Researcher: My target is an ArpU family transcriptional regulator from Paenibacillus: MDAKEMKTAIEKVFKSYRFHSFLNRIDVAEIPEEARLCKAIDEVVSNLDPDEQLLIRERYMKRERITDTQVYSFAFEPSISAVTYMKIRSRAFEKLLYAFSNMGLLAGEGRA

The starting design is a 73-residue minibinder: GESLKERLVDAMEAFIRRELEENGKADEEHIEFLVEGFEDALAFLIAAGASDAQLRALYAEFARDVRDYAREQ

Predicted starting complex, target first:
């Protein structure tokens, strides 16, 4: 899987996460499978390094997401460079790809 | 006409692509991300009234960061 494909796959997981988290928050969908998905993703992210968690939570998980530039300029204190941000993101994506693949989230969002 | 901003962005994109390719780290998503980061930093400085010298200094600093990344083991 090349880097673009990896990013797309991981972004798809977080798009689903944000959608189901929103539905759970407003009590519209209390389907156990969707709640389990969000909980599993929360657990995976909680095991990332602190800088990785900050990046992933601000850019990909919150309902009101901010841009990449806003994350590295304002969410990181002190600010970090775009290059440093890309390195942190790459390390986070590698860990997430591994975890999500082992959990079946990338290949149809479940295991048989 | 072609502004200093446009010339610096074009030069940076060419530099990023060359540095990453030469070091086996070329990836279109990474190139696009770094180019956009440079464009955003330039736009911020321009809006803040930065001089041409300050824009060129940003270019030099960003280029150094890219080169350091490209050559990192």
């Amino acid at each position: 899987m090349d880097a673009k494909e990896m990013k797309t796959a991981i972004e798809k997981v977080f798009k689903s996460y944000r959608f189901h988290s929103f539905l759970n928050r407003i009590d519209v969908a209390e389907i156990p499978e969707e709640a389990r998905l969000c909980k599993a993703i929360d657990e995976v992210v909680s095991n990332l390094d602190p800088d990785e968690q900050l990046l992933i939570r601000e850019r990909y998980m919150k309902r009101e997401r901010i841009t990449d530039t806003q994350v590295y300029s304002f969410a990181f204190e002190p600010s970090i460079s775009a290059v440093t941000y890309m390195k942190i993101r790459s390390r986070a994506f590698e860990k997430l790809l591994y975890a999500f693949s082992n959990m079946g989230l990338l290949a149809g969002e479940g295991r048989a | 006409g072609e502004s200093l901003k446009e010339r610096l962005v074009d030069a940076m994109e060419a530099f990023i692509r060359r540095e990453l390719e030469e070091n086996g780290k070329a990836d279109e998503e990474h190139i696009e991300f770094l180019v956009e980061g440079f464009e955003d930093a330039l736009a911020f400085l321009i809006a803040a009234g930065a001089s041409d010298a300050q824009l060129r200094a940003l270019y030099a600093e960003f280029a150094r960061d890219v080169r350091d990344y490209a050559r990192e083991q």

Where do they meet?

Modeller: On a mostly helical target surface. From binder helix 2, His30, Phe33 and Leu34 gather around target Met86, Glu29 forms salt bridges with target Lys7 and Arg89, and Asp40 hydrogen-bonds to target Thr69. From helix 3, Phe62, Asp65 and Tyr69 cover the target's Ala82, Val83, Met86 and Lys87, while binder Glu72 pairs with that lysine. Every structure and effect on binding here comes from computation, not experiment.

Researcher: For the first trial, would the binder bind better or worse after D27E?

Modeller: Far better, by prediction. Asp27, in a binder loop, only grazes target Ala3. Glutamate, one carbon longer, rests against Ala3 and hydrogen-bonds to its backbone, while binder Glu29 gains contact with target Ala3 and Lys4. The added reach probably secures this edge. D27E is carried forward.

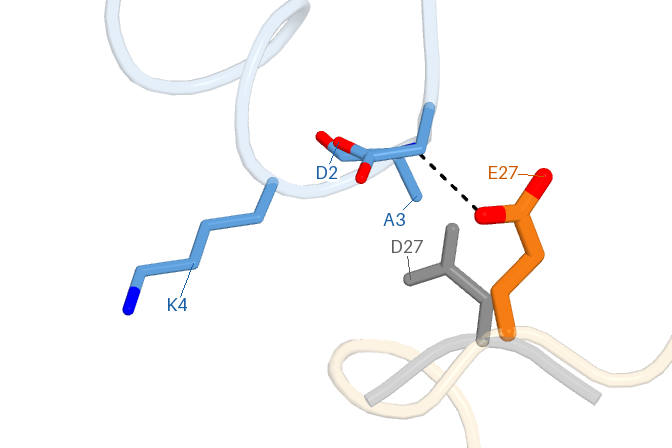
D27E beside target Asp2, Ala3 and Lys4, with the old side chain gray, the new one orange and target residues blue. These views use one predicted model apiece and draw its polar contacts as dashes; the discussion ignores those that don't recur across predictions.

Researcher: Might the F33A variant be expected to bind more poorly than that running best?

Modeller: Yes, much poorer binding is expected. Binder Phe33 lies against target Asp68, Ala82, Tyr85 and Met86. With alanine, the binder docks differently and position 33 meets target Phe19. A methyl group presumably cannot fill the space the ring leaves.

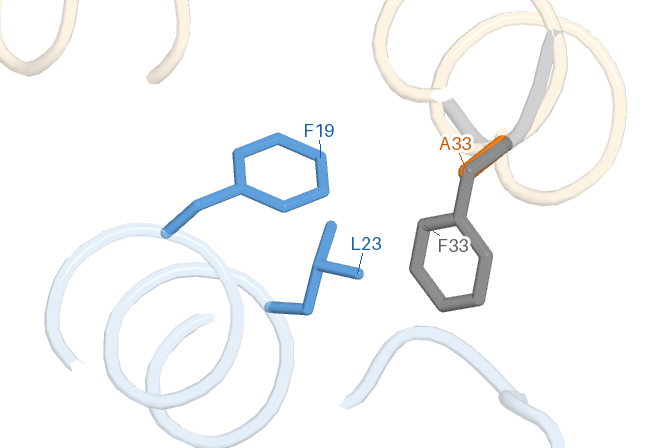
F33A, with the old binder laid onto the new pose, near target Phe19 and Leu23.

Researcher: After F33V, does it bind more or less avidly?

Modeller: Far less avidly, the prediction suggests, and no reliable bound arrangement emerges. Valine is hydrophobic, but probably too short to span the patch that phenylalanine covers.

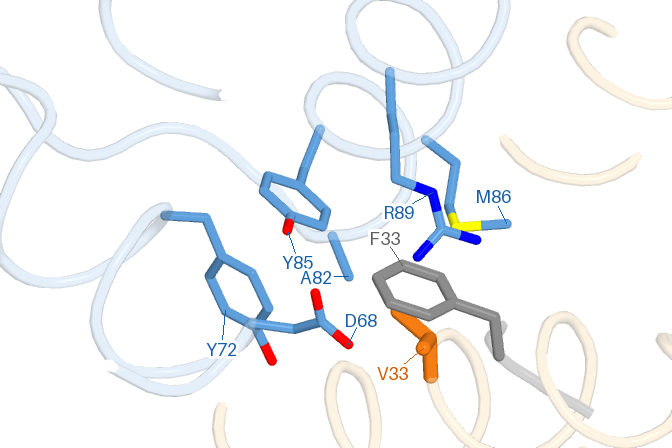
F33V among target Asp68, Ala82, Tyr85 and Met86.

Researcher: Is D40Y something I'd regret ordering?

Modeller: Probably; predicted binding gets much worse. In the running best, binder Asp40 only brushes target Thr69 and Tyr72. A bulky ring might crowd that spot, but the variant's placement is too uncertain to show it.

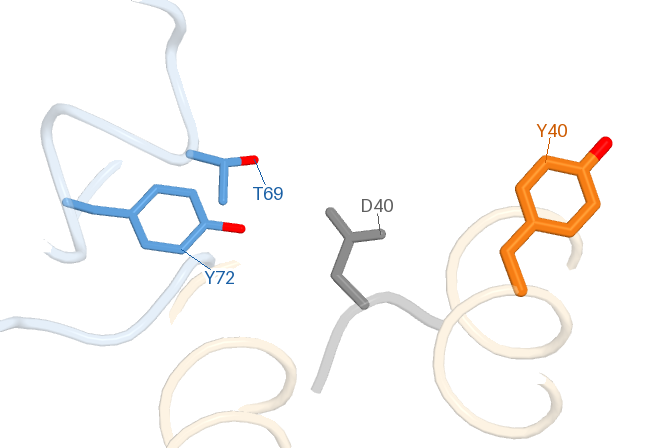
D40Y laid onto the earlier design's pose, beside target Thr69 and Tyr72.

Researcher: My colleague thinks Y69I binds more poorly than the running best. Is that true?

Modeller: Yes, far more poorly, as modelled. Binder Tyr69 lies across target Val83, Met86 and Lys87, and with isoleucine the complex is poorly defined. A compact, branched side chain seems unable to replace that broad aromatic face.

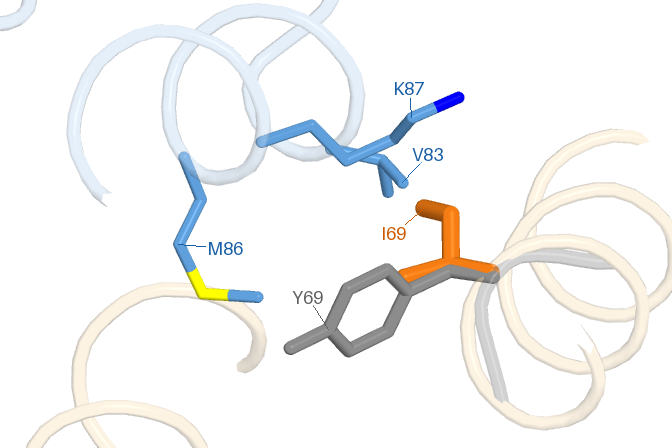
Y69I laid onto the earlier design's pose, against target Val83, Met86 and Lys87.

Researcher: Would binding be better or worse after H30S?

Modeller: Much worse, according to the prediction. Binder His30 touches both Ala3 and Met86, joining distant stretches of the target chain. Serine is likely too small to do so, and the binder finds no convincing placement.

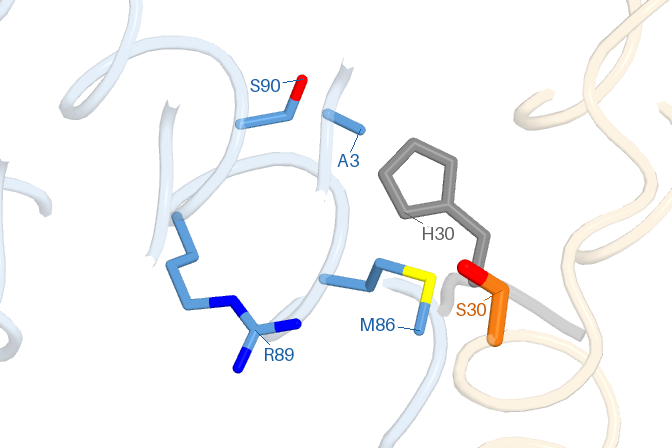
H30S near target Ala3, Met86, Arg89 and Ser90.

Researcher: Might E27K be expected to weaken binding?

Modeller: Yes, a large loss is expected. Binder Glu27 hydrogen-bonds to the backbone of target Ala3, whereas the lysine variant has no dependable docking. Lysine's charged tip cannot accept a hydrogen bond, and nearby target lysines may repel it.

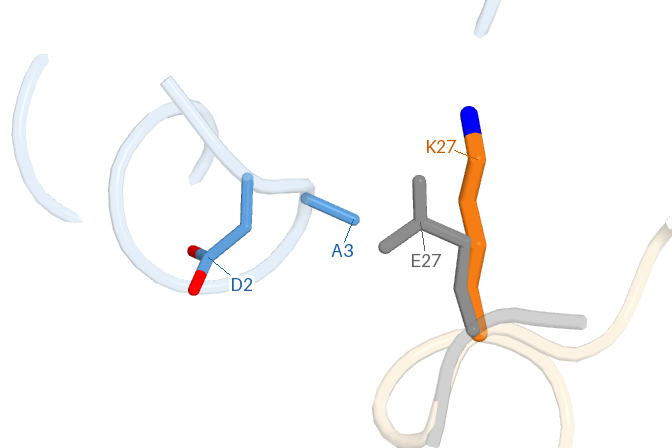
E27K beside target Asp2 and Ala3.

Researcher: After D40S, does the binder hold on more or less avidly?

Modeller: Apparently neither; computed binding is about the same. Serine still skims target Thr69, though no longer Tyr72. This suggests the charge at binder position 40 matters little here, and that tyrosine's trouble is bulk. The running best keeps Asp40.

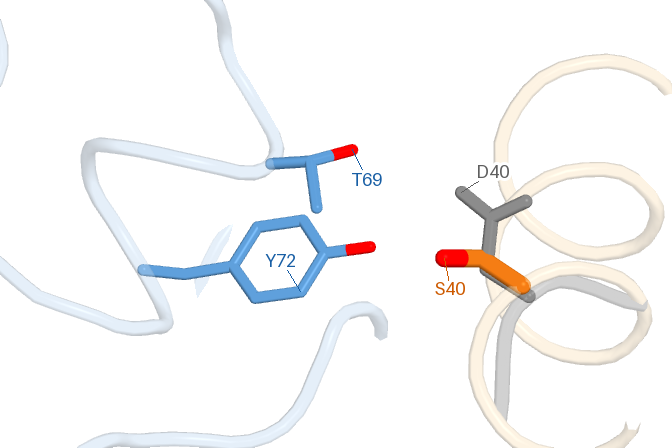
D40S beside target Thr69 and Tyr72.

Researcher: Would I regret ordering H30Y?

Modeller: Probably, as modelled binding falls sharply. Tyrosine touches target Ala3 and Met86 just as histidine does, so the contacts don't explain the loss.

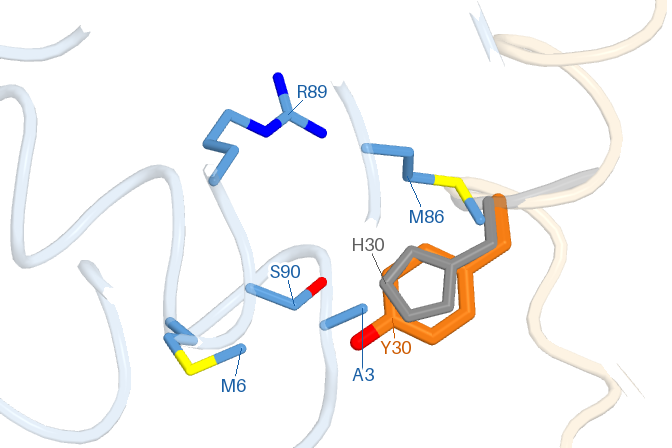
H30Y among target Ala3, Met6, Met86, Arg89 and Ser90.

Researcher: Is H30T a poorer binder than the running best, as my colleague suspects?

Modeller: Yes, it is predicted to be far poorer, with no well-defined complex. Threonine is polar like histidine, but may be too short to connect target Ala3 and Met86.

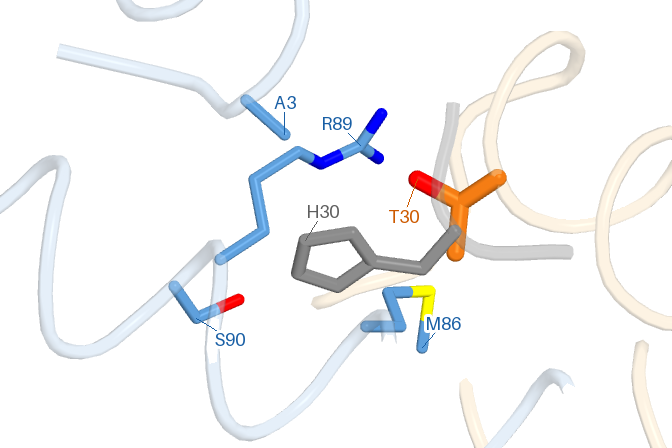
H30T near target Ala3, Met86, Arg89 and Ser90.

Researcher: Would it bind better or worse after L34Q?

Modeller: Much worse, in the prediction. Binder Leu34 nestles against target Ala82, Val83 and Met86. Glutamine keeps no consistent target contact, and the binder sits differently. Burying an amide on that nonpolar patch is probably costly.

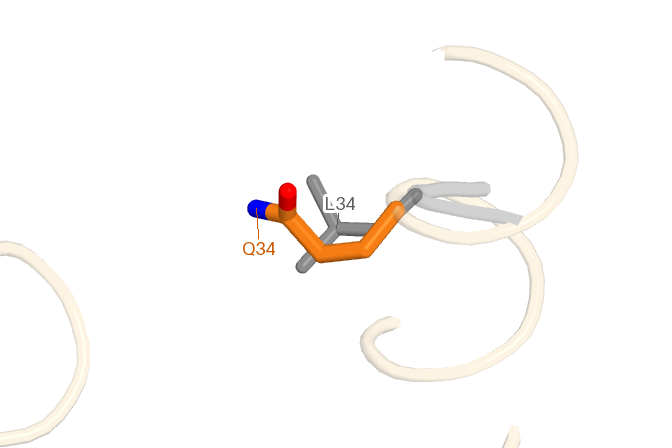
L34Q, with the old binder laid onto the new pose and no target residue close enough to draw.

Researcher: Should I expect H30F to bind more poorly?

Modeller: Yes, expect a steep drop. Histidine's contacts with target Ala3 and Met86 give way to an uncertain docking. Taken with tyrosine, this suggests a ring alone is insufficient; histidine's smaller size or its nitrogens may matter.

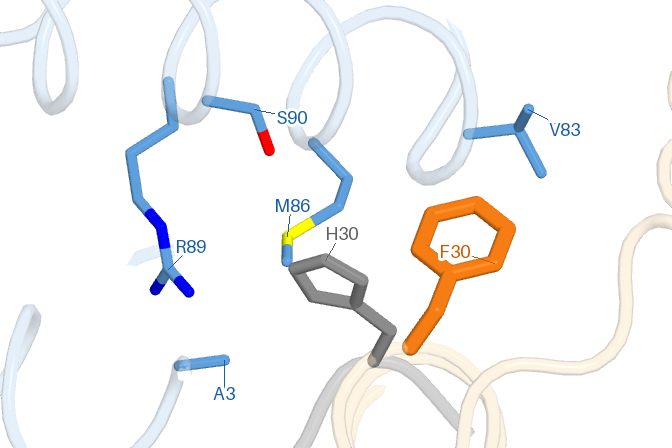
H30F among target Ala3, Val83, Met86, Arg89 and Ser90.

Researcher: After G37S, is binding more or less avid?

Modeller: More avid, as computed. Gly37 in binder helix 2 hardly reaches target Tyr72 and Ala82, whereas serine hydrogen-bonds to Tyr72. That bond plausibly outweighs a lost contact between binder Phe62 and target Val83, and replacing glycine may also steady the helix. G37S joins D27E in the running best.

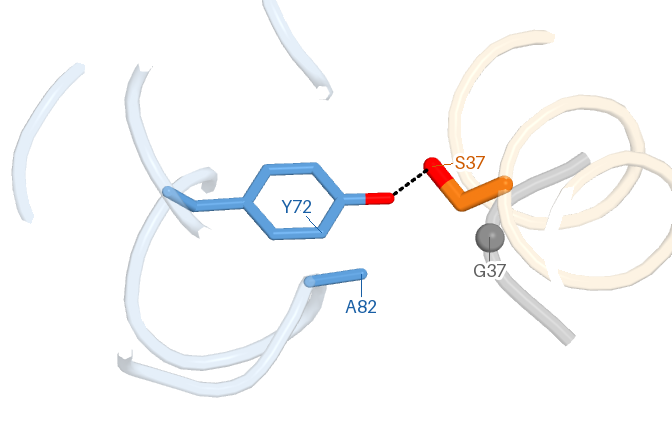
G37S beside target Tyr72 and Ala82.

Researcher: Is E27Y a mutation I'd regret ordering?

Modeller: Probably; predicted binding is far weaker. Tyrosine still leans on target Ala3 but loses glutamate's backbone hydrogen bond. Binder Phe33 gains contact with target Tyr72, apparently without compensating. As with aspartate and lysine at position 27, the missing bond is a likely cause.

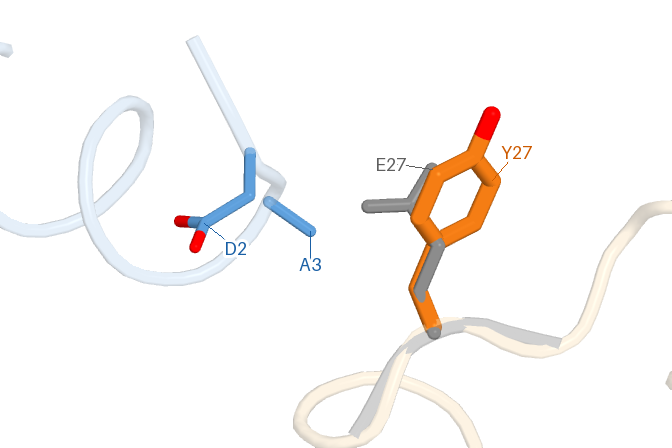
E27Y beside target Asp2 and Ala3.

Researcher: My colleague expects L34D to bind more poorly than the running best. What is your opinion?

Modeller: The prediction agrees, by a wide margin. Leucine's packing against target Val83 and Met86 disappears as the binder shifts, leaving aspartate just within reach of target Lys15. Like the glutamine trial, this suggests the patch disfavors polar groups.

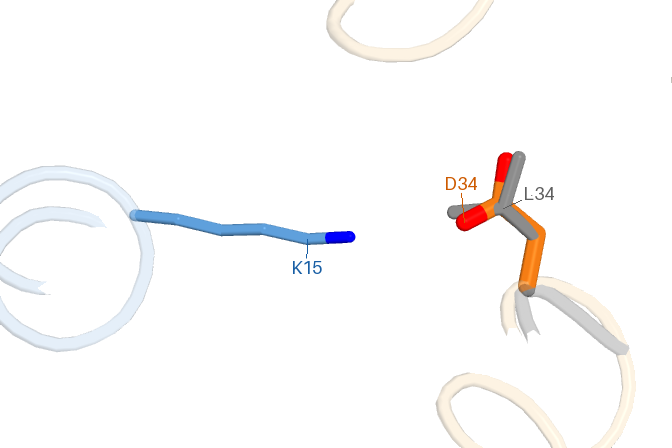
L34D, with the old binder laid onto the new pose, near target Lys15.

Researcher: With binder Ser37 now present, would binding be better or worse after H30T?

Modeller: Again much worse, as modelled. Threonine keeps histidine's contact with target Met86 but not Ala3. Binder Glu29 also loses its salt bridge to target Arg89, and binder Leu34 its contact with target Val83, so the shorter side chain seems to unsettle its neighbors.

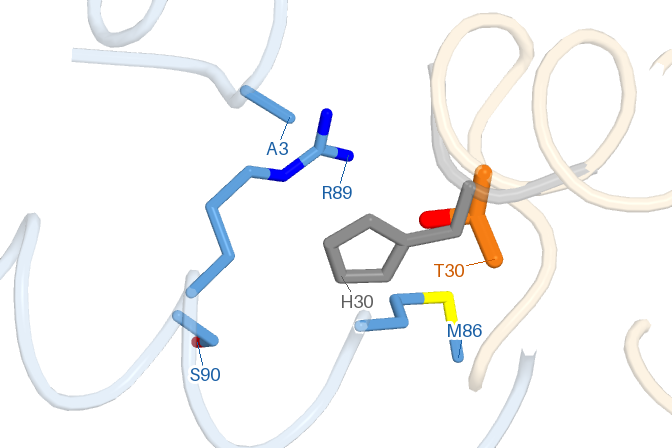
H30T with target Ala3, Met86, Arg89 and Ser90.

Researcher: Might the E29Y variant bind more poorly?

Modeller: Yes, far poorer binding is expected. Tyrosine touches target Ala3, Lys7, Arg89 and Phe93 and hydrogen-bonds to Arg89, but gives up glutamate's salt bridges to Lys7 and Arg89. Although binder Phe33 gains target Tyr72 and Arg89, binder Glu27 loses its backbone hydrogen bond, His30 leaves target Ala3 and Leu34 leaves target Val83. Added packing seems a poor trade for charge pairing and the surrounding fit.

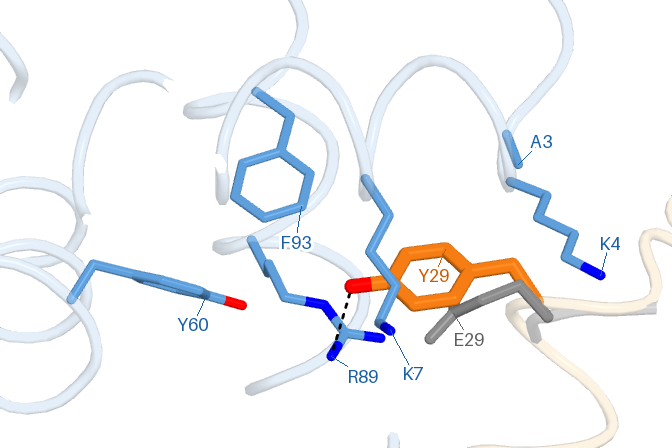
E29Y among target Ala3, Lys4, Lys7, Arg89 and Phe93.

Researcher: After H30M, does it bind more or less avidly?

Modeller: Much less avidly, by prediction. Methionine retains contact with target Met86 but lets go of Ala3. A flexible chain apparently cannot reproduce the fit of histidine's compact, polar ring.

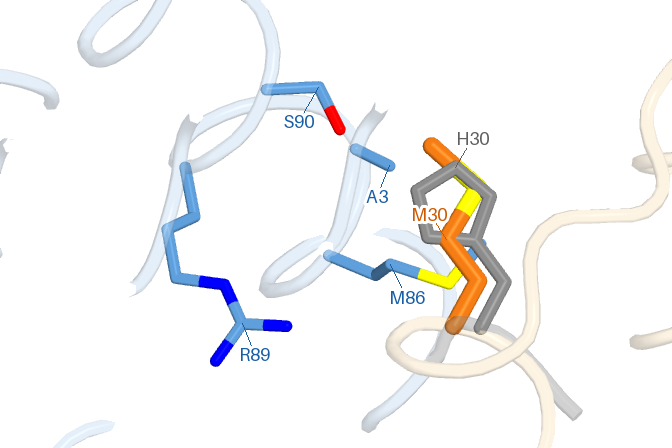
H30M near target Ala3, Met86, Arg89 and Ser90.

Researcher: Would I regret ordering A41E?

Modeller: No, it improves predicted binding. Ala41 in binder helix 2 has no lasting target contact, while glutamate lies against target Tyr72 and hydrogen-bonds to it. Binder Ser37 exchanges its own bond to that tyrosine for packing, and binder Leu34 and Asp40 gain packing against target Ala82 and Thr69, respectively. The longer side chain may seat the helix more snugly. A41E is kept.

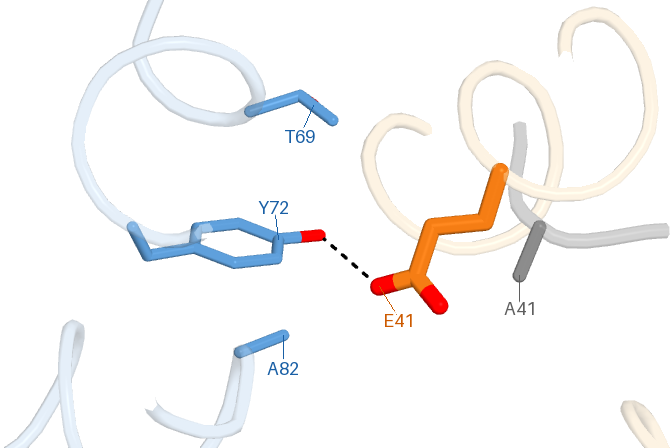
A41E beside target Thr69, Tyr72 and Ala82.

Researcher: Which design ranks highest overall?

Modeller: D27E+G37S+A41E, which has a confidently modelled interface and is predicted to bind far better than the start: GESLKERLVDAMEAFIRRELEENGKAEEEHIEFLVESFEDELAFLIAAGASDAQLRALYAEFARDVRDYAREQ

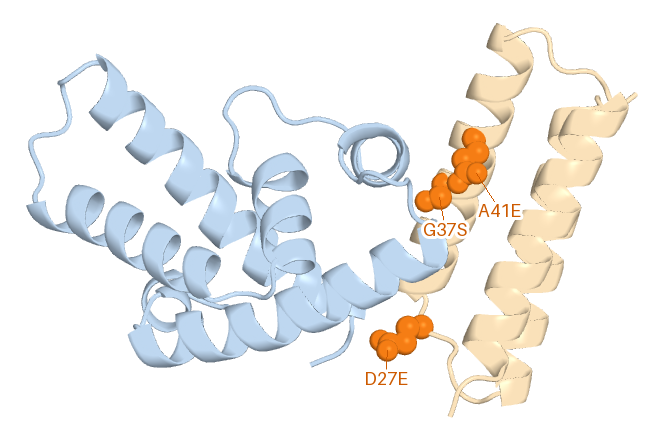
The whole final complex, with the target pale blue, the binder pale orange and side chains that differ from the start as orange spheres.

Researcher: So what does this target want from a binder?

Modeller: The predictions favor a hydrophobic center over target Ala82, Val83 and Met86, with broad aromatic rings at binder positions 33 and 69 and leucine at 34. Beside it they favor histidine at 30, touching target Ala3 and Met86, over every replacement tried.

Around that center they favor polar groups with enough reach. At one edge, binder Glu27 bonds to the backbone of target Ala3, and binder Glu29 pairs with target Lys7 and Arg89. At the other, binder Ser37 and Glu41 engage target Tyr72, while binder position 40 accepts a small polar residue, aspartate or serine.

They argue against shrinking the binder's aromatic anchors, making position 34 polar, placing a bulky ring at 40, or giving up His30, Glu27 or Glu29, even for a side chain that touches as much of the target.